The starting design is a nanobody set against a bacterial cytoplasmic protein, which it meets mainly through its CDR3 loop.

Target sequence: MGIKELLPIGSVVLLEGGEKKLMIFGIKQTADDVEYDYIGVIYPEGNLGNDQGQFFFQHEDIKEVIFKGYEDDERENFIGRLADFYAKQG

Starting nanobody: QVQLVESVGGLVQPGDSLRLSCAASGPNVDEYVLAWFRQVPGKEREFVSHINSDGTTYYADSVEGRFTISRDSAKRTVYLQMNTLAPEDTAAYYCAAGPDIGIKVLRPPNIDSWGQGTLVTVSS

Predicted starting complex, target first:
Amino acid sequence: MGIKELLPIGSVVLLEGGEKKLMIFGIKQTADDVEYDYIGVIYPEGNLGNDQGQFFFQHEDIKEVIFKGYEDDERENFIGRLADFYAKQG
Amino acid sequence: QVQLVESVGGLVQPGDSLRLSCAASGPNVDEYVLAWFRQVPGKEREFVSHINSDGTTYYADSVEGRFTISRDSAKRTVYLQMNTLAPEDTAAYYCAAGPDIGIKVLRPPNIDSWGQGTLVTVSS
């Protein structure tokens, strides 16, 4: 999946099979040498402290986008720089 | 802290069945998702199945229809009934416990506790 096709942070999603919503707060996060498209927090509770309530997932895990996060020129510039970074890696 | 102990696995022939069990102990065990993962050497741990606190079950596509997960709340034990085993099912099988958020595919970094693993070998 292309970098520019990633959901903006602040997006609220429902994962396959899930009844609990997650709010995306990070993208392209690495855990144990595996890169995940997203990290989210349980909605509406958010971060429960000491990284509790945080979940890594891939775009393919998403069943439904409940709310697409805020987008503006600042976000567009950021995602463009990120896409350029990944393009240089090869 | 939840602790997880798997049963002894085994060496079986293609087409055989095998049942794994995992004893869970610790605070609030009944509120966790209990799951099975497996790992072939040189590969990452792969989701197999999980069962939520309400009894809802989920399976990876590769095992659906052949494997059945169940839990016994009184014994705090989760089971994996593996039917129609094939050589591609050969792996170390791990019991796992994680937060119950009702998702189909659990990703390894989201798991709170892991068992020690038990080897299942299906002869070729």

Nothing here is measured in a lab: the structures and the effect of every change are computer predictions. Numbering runs sequentially along each chain, not by an antibody scheme.

CDR3 lies along the target's E16 to G18, covers a hydrophobic surface that includes Y36, I42, F55 and F56, and reaches the acidic E60 and D61. The binder's Y58, in CDR2, and E44, in the framework, touch the target's G17 and V34. Substitutions always name binder residues, and each trial is compared with the working design, the best so far.

Trial 1. What does R107K+N110L do? In CDR3, R107 rests on the target's Y36 and forms salt bridges with E60 and D61, while N110 lies against F55 and hydrogen-bonds to the F56 backbone.

Result: Predicted affinity is far lower, and the variant cannot be placed reliably. Lysine keeps the charge without arginine's flat guanidinium, and leucine's side chain cannot hydrogen-bond; either could matter.

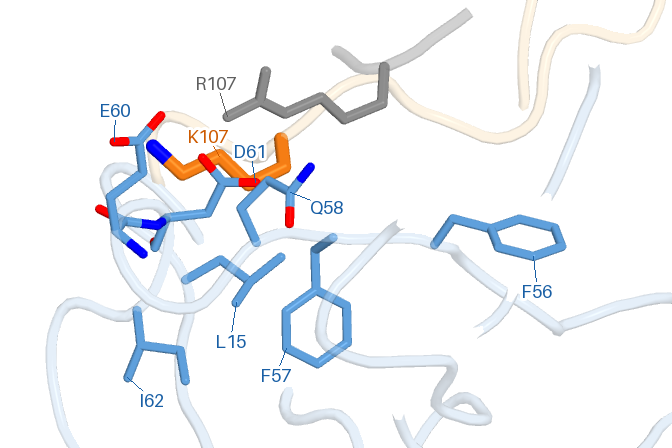
R107K overlaid on the earlier pose near the target's E60 and D61, with the old side chain gray, the new one orange and target residues blue. Only one of the repeated predictions is pictured each time, with dashes for its possible hydrogen bonds; the discussion ignores those that don't recur across predictions.

Trial 2. What about G102Q+R107N? G102 in CDR3 shares a backbone hydrogen bond with the target's G18, and R107 pairs with the two acids.

Result: The pair is predicted to weaken binding greatly and leaves the pose uncertain. Short, neutral asparagine cannot form salt bridges, though glutamine may contribute too.

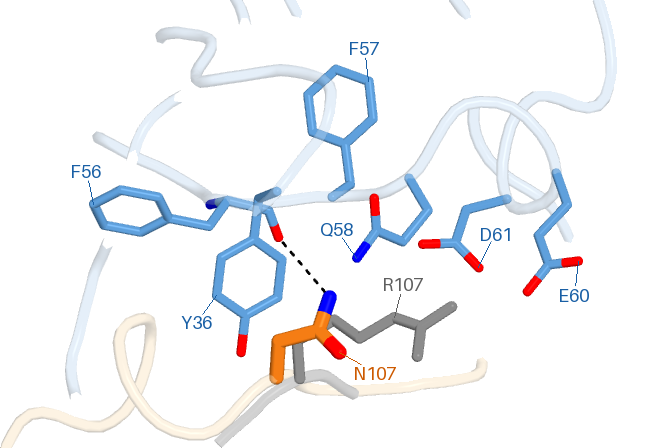
R107N with the target's Y36, E60 and D61.

Trial 3. How does G102S+P109A fare? G102 bonds to the target's G18, and P109 in CDR3 nestles against A31, Y36 and F56.

Result: Predicted affinity is essentially unchanged, so the starting design stays. S102 bonds to the target's E19 backbone instead. A109 loses A31 but keeps both aromatics and adds a backbone hydrogen bond to Y36, while the binder's I103 and L106 reach F55. Gains and losses may cancel.

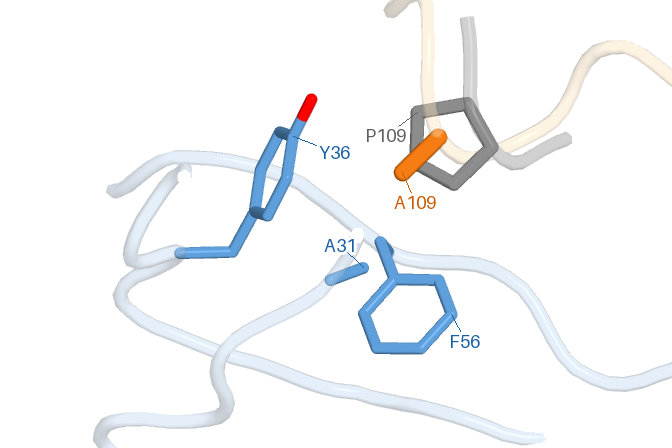
P109A with the target's A31, Y36 and F56.

Trial 4. What follows from I101Y+I103Q+R107Q+N110A? In CDR3, I101 touches the target's I42 and F55, I103 touches L15, R107 holds the acids and N110 bonds to F56.

Result: The predicted effect is strongly negative, with no dependable pose. Hydrophobic, charged and hydrogen-bonding contacts all change together, so none can be singled out.

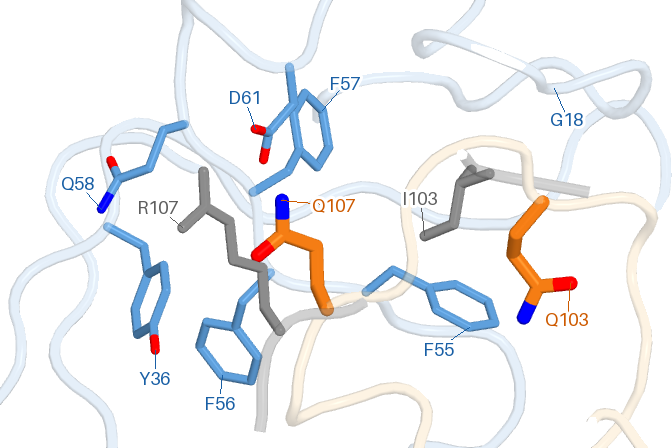
R107Q and I103Q overlaid on the earlier pose, with the target's G18, Y36 and D61.

Trial 5. And G102S+K104H? G102 bonds to the target's G18; K104 in CDR3 lies along E16, bonding backbone to backbone.

Result: Predicted affinity falls sharply and the placement is unclear. G102S is tolerated in trial 3, so suspicion falls on histidine, a shorter, mostly neutral neighbour for a glutamate.

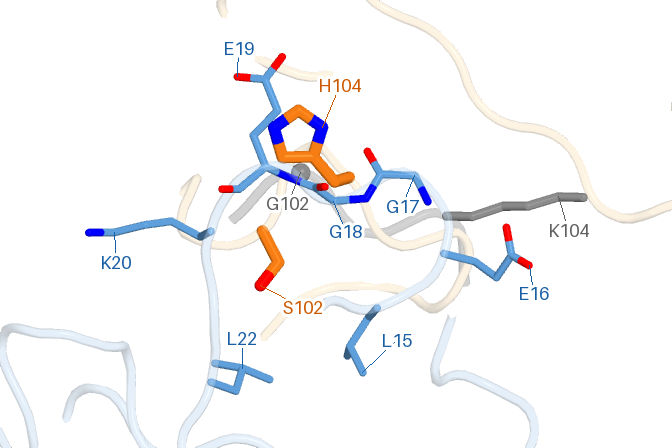
K104H and G102S overlaid on the earlier pose, along the target's E16 to E19.

Trial 6. What happens with Y58L+I101N+G102Q+N110Q? Y58 touches and hydrogen-bonds to the target's G17; the others meet I42, G18, F55 and F56.

Result: These are predicted to weaken binding severely, with no trustworthy pose. Polar asparagine may suit I101's hydrophobic surroundings poorly, but it is one change among four.

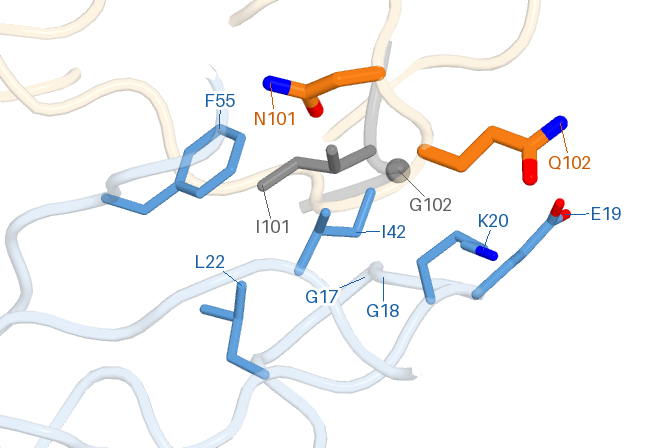
G102Q and I101N with the target's G18, I42 and F55.

Trial 7. Where does Y58F+N110Y lead? The old side chains hydrogen-bond to the target's backbone at G17 and F56, respectively.

Result: The predicted effect is heavily negative, and the pose is unresolved. Phenylalanine lacks the hydroxyl, and tyrosine may be too bulky to replace asparagine.

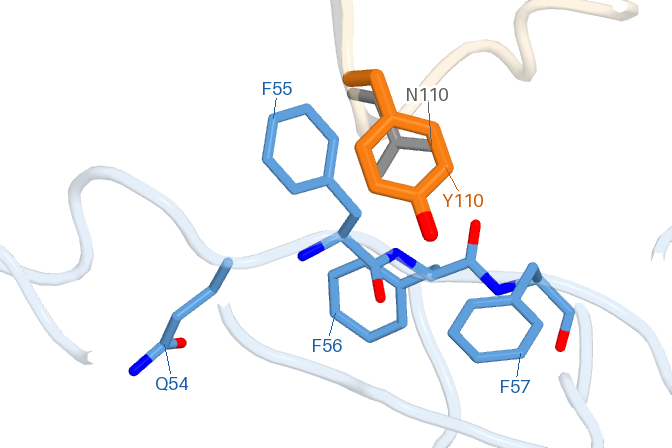
N110Y overlaid on the earlier pose, beside the target's F55 and F56.

Trial 8. What of G102N+K104N? Both old residues make backbone bonds, to the target's G18 and E16.

Result: Predicted affinity is lower, without a reliable structure. Losing a positive charge beside an acid is one possible cause.

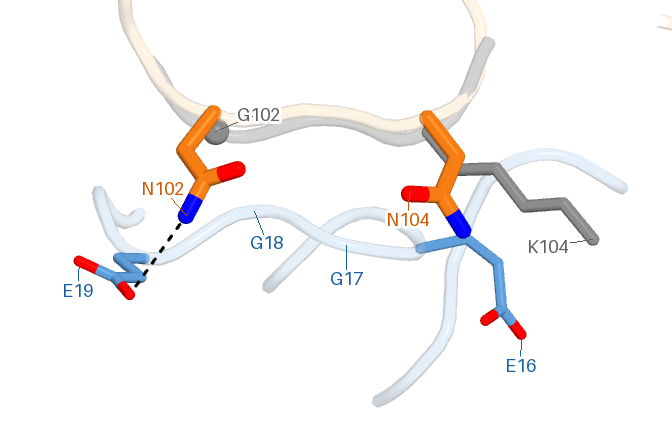
K104N and G102N along the target's E16 to E19.

Trial 9. How about K104R+N110H? K104 lies against the target's E16, and N110 against F55 and F56.

Result: The pair is predicted to weaken binding substantially, leaving the pose in doubt. The charge at 104 survives, so arginine's shape or histidine's ring may be responsible.

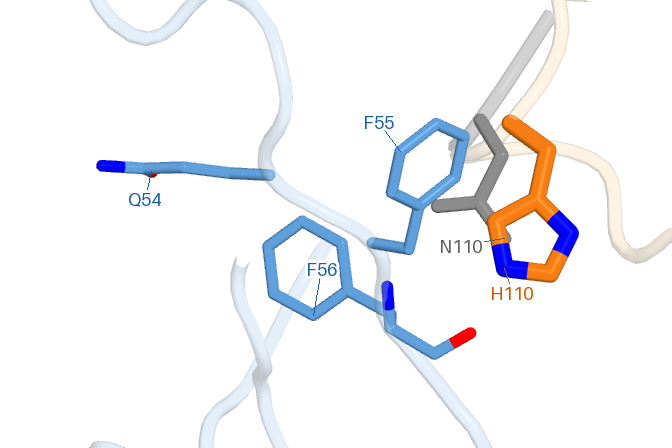
N110H overlaid on the earlier pose, beside the target's Q54, F55 and F56.

Trial 10. What does G98T+D100P+I103G+D112L do? Of these CDR3 residues, only I103 has a steady contact, with the target's L15.

Result: The set is predicted to strengthen binding greatly and becomes the working design. P100 lies against the target's E19 and K20, with backbone hydrogen bonds to both. G103 takes over the E16 backbone bond from K104, L112 meets Q52, and T98 grazes F55. The binder's P99 and I101 gain I42 and L22, although R107 loses E60 and D54 now sits near the like-charged E19. Proline may brace the loop while glycine lets it turn, and shedding two aspartates may suit an acidic target. The credit is shared.

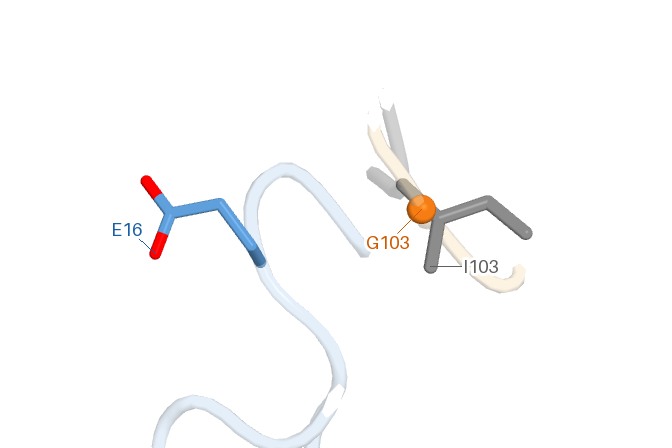
I103G beside the target's E16, with the old binder overlaid on the new pose.

Trial 11. What comes of P109S+N110Q? P109 touches the target's A31, Y36 and F56, and N110 bonds to the F56 backbone.

Result: Predicted affinity is much lower. S109 keeps only F56, Q110 loses the hydrogen bond, and the binder's I101 trades I42 for K20. Serine probably fills the hydrophobic site poorly, and glutamine may be too long for the bond.

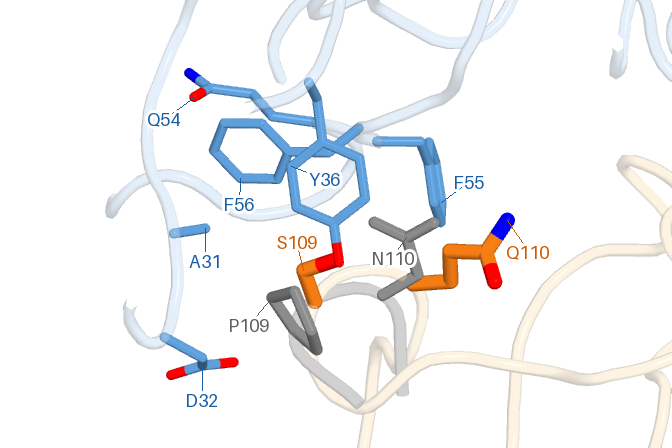
P109S and N110Q with the target's A31, Y36, F55 and F56.

Trial 12. And D54H+P99V? D54 in CDR2 sits near the target's E19, and P99 in CDR3 rests on I42 and F55.

Result: The predicted effect is positive, and both substitutions are kept. H54 hydrogen-bonds to E19, and V99 retains proline's contacts, though the binder's I101 loses I42. Turning repulsion into a hydrogen bond is the likelier explanation, but neither change is tested alone.

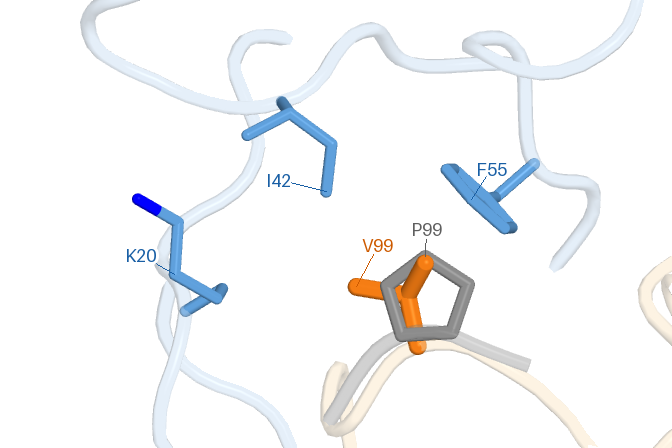
P99V with the target's K20, I42 and F55.

Trial 13. How does Y58R+T98E+G103I+P109V fare? Y58 now only brushes the target's E16 and G17, T98 grazes F55, G103 bonds to E16, and P109 fills its hydrophobic site.

Result: The set is predicted to weaken binding. R58 and E98 find no steady partner, and I103 keeps the backbone bond and touches G17. V109 loses A31 and Y36, and the binder's K104 slips off E16. That lost packing may explain the decline.

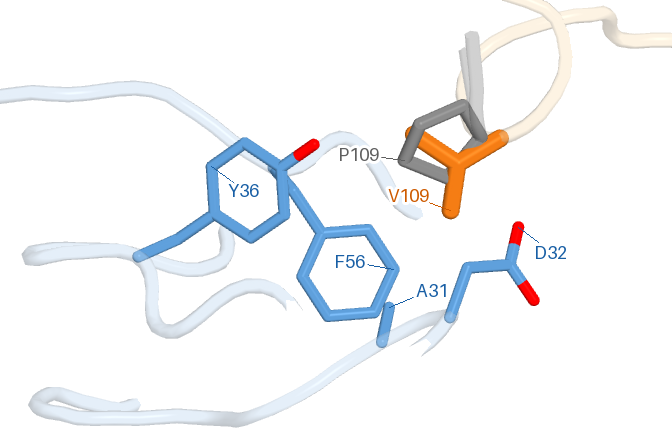
P109V with the target's A31, Y36 and F56.

Trial 14. What about Y58K+V105R? Y58 has little contact, and V105 in CDR3 has none that persists.

Result: Predicted affinity is higher, and the pair joins the working design. K58 has no steady partner and R105 just reaches the target's E60. The binder's K104, however, now forms a salt bridge with E16, lies against E60 and bonds through its backbone to D61. Extra positive charge may draw the loop toward these acids.

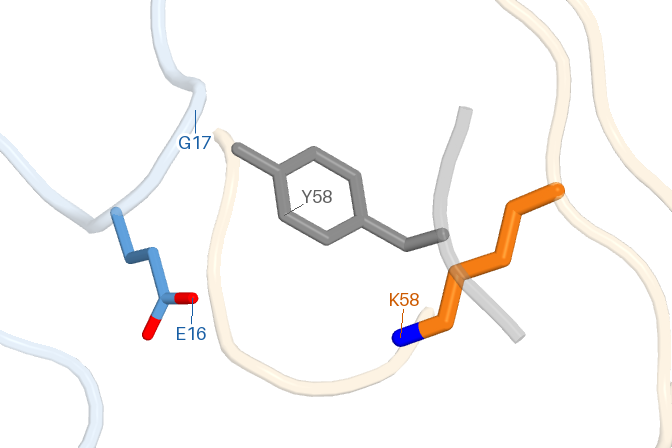
Y58K near the target's E16 and G17.

Trial 15. What follows from V99L+N110F? V99 touches the target's K20, I42 and F55; N110 lies on F55 and F56 and bonds to the latter's backbone.

Result: The predicted effect is strongly negative, with no credible pose. Both replacements are larger and may crowd F55, and phenylalanine cannot supply the hydrogen bond.

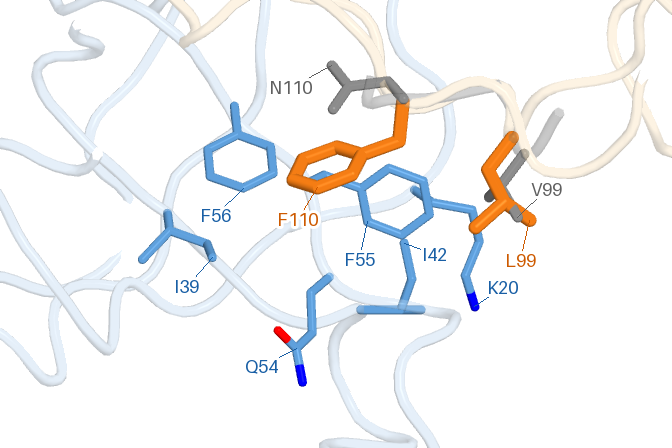
N110F and V99L overlaid on the earlier pose, with the target's I42, F55 and F56.

Trial 16. Where does H54K+N110L lead? The old residues hydrogen-bond to the target's E19 and F56, respectively.

Result: Predicted affinity drops steeply and the pose shifts. Both bonds vanish, as do the binder's contacts from V99 to I42, P100 packing on K20, and the K104 salt bridge. New bonds from the binder's N28 and Y32 to the target's E45 evidently do not compensate. Leucine matches asparagine's size, which suggests that polarity matters at 110.

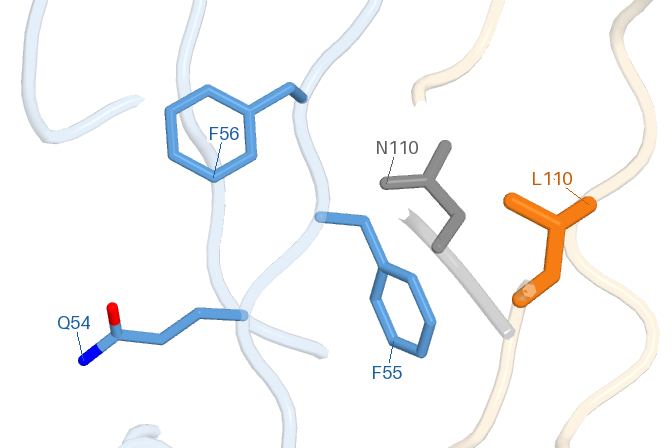
N110L with the target's Q54, F55 and F56.

Trial 17. What does G103T+R107K do? G103 bonds to the target's E16 backbone, while R107 rests on Y36 and pairs with D61.

Result: The pair is predicted to weaken binding greatly. T103 and K107 only graze E16 and Y36, and the binder's K104 loses all three acids, though L112 gains the target's L48. Isoleucine keeps the backbone bond in trial 13, so branching at 103 is an incomplete explanation; losing arginine may matter more.

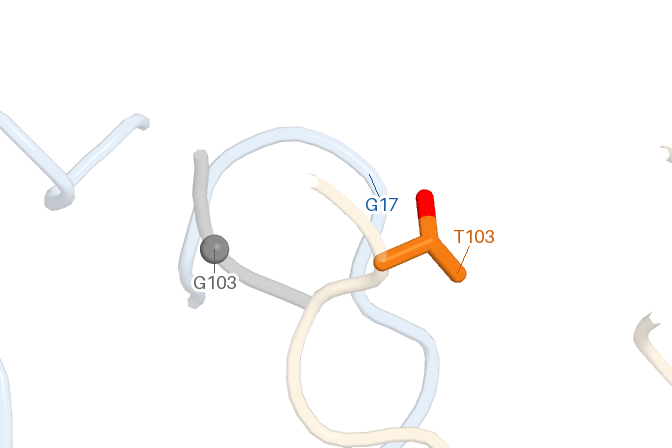
G103T near the target's G17, with the old binder overlaid on the new pose.

The best design comes from trial 14 and carries D54H+Y58K+G98T+P99V+D100P+I103G+V105R+D112L. Its predicted affinity is far higher than at the start, and its interface is modelled with confidence.

Final nanobody: QVQLVESVGGLVQPGDSLRLSCAASGPNVDEYVLAWFRQVPGKEREFVSHINSHGTTKYADSVEGRFTISRDSAKRTVYLQMNTLAPEDTAAYYCAATVPIGGKRLRPPNILSWGQGTLVTVSS

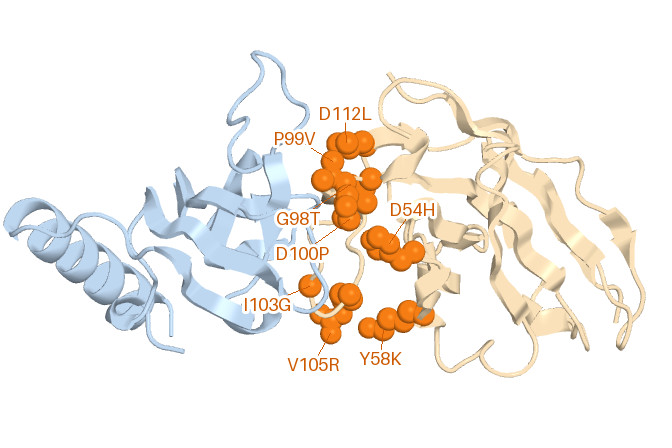
The final complex, with the target pale blue, the binder pale orange and side chains that differ from the start as orange spheres.

What does this target want? The predictions favor a CDR3 whose backbone pairs with the target's E16, E19 and K20, here through P100 and G103. They favor compact hydrophobic side chains at binder positions 99, 101 and 109, covering the target's L22, A31, Y36, I42, F55 and F56, with leucine at 112 beside Q52 and F55. The target's acids suit lysine at 104, arginine at 107 and a hydrogen-bonding histidine at 54, perhaps helped by positive charge at 58 and 105.

The predictions argue against acidic residues near the target's E19, and against serine or valine at binder position 109. Above all, they favor keeping the binder's K104, R107 and N110, the last for its bond to the target's F56 backbone. Every variant replacing one of these fares worse, even with a similar side chain, although each carries other substitutions too.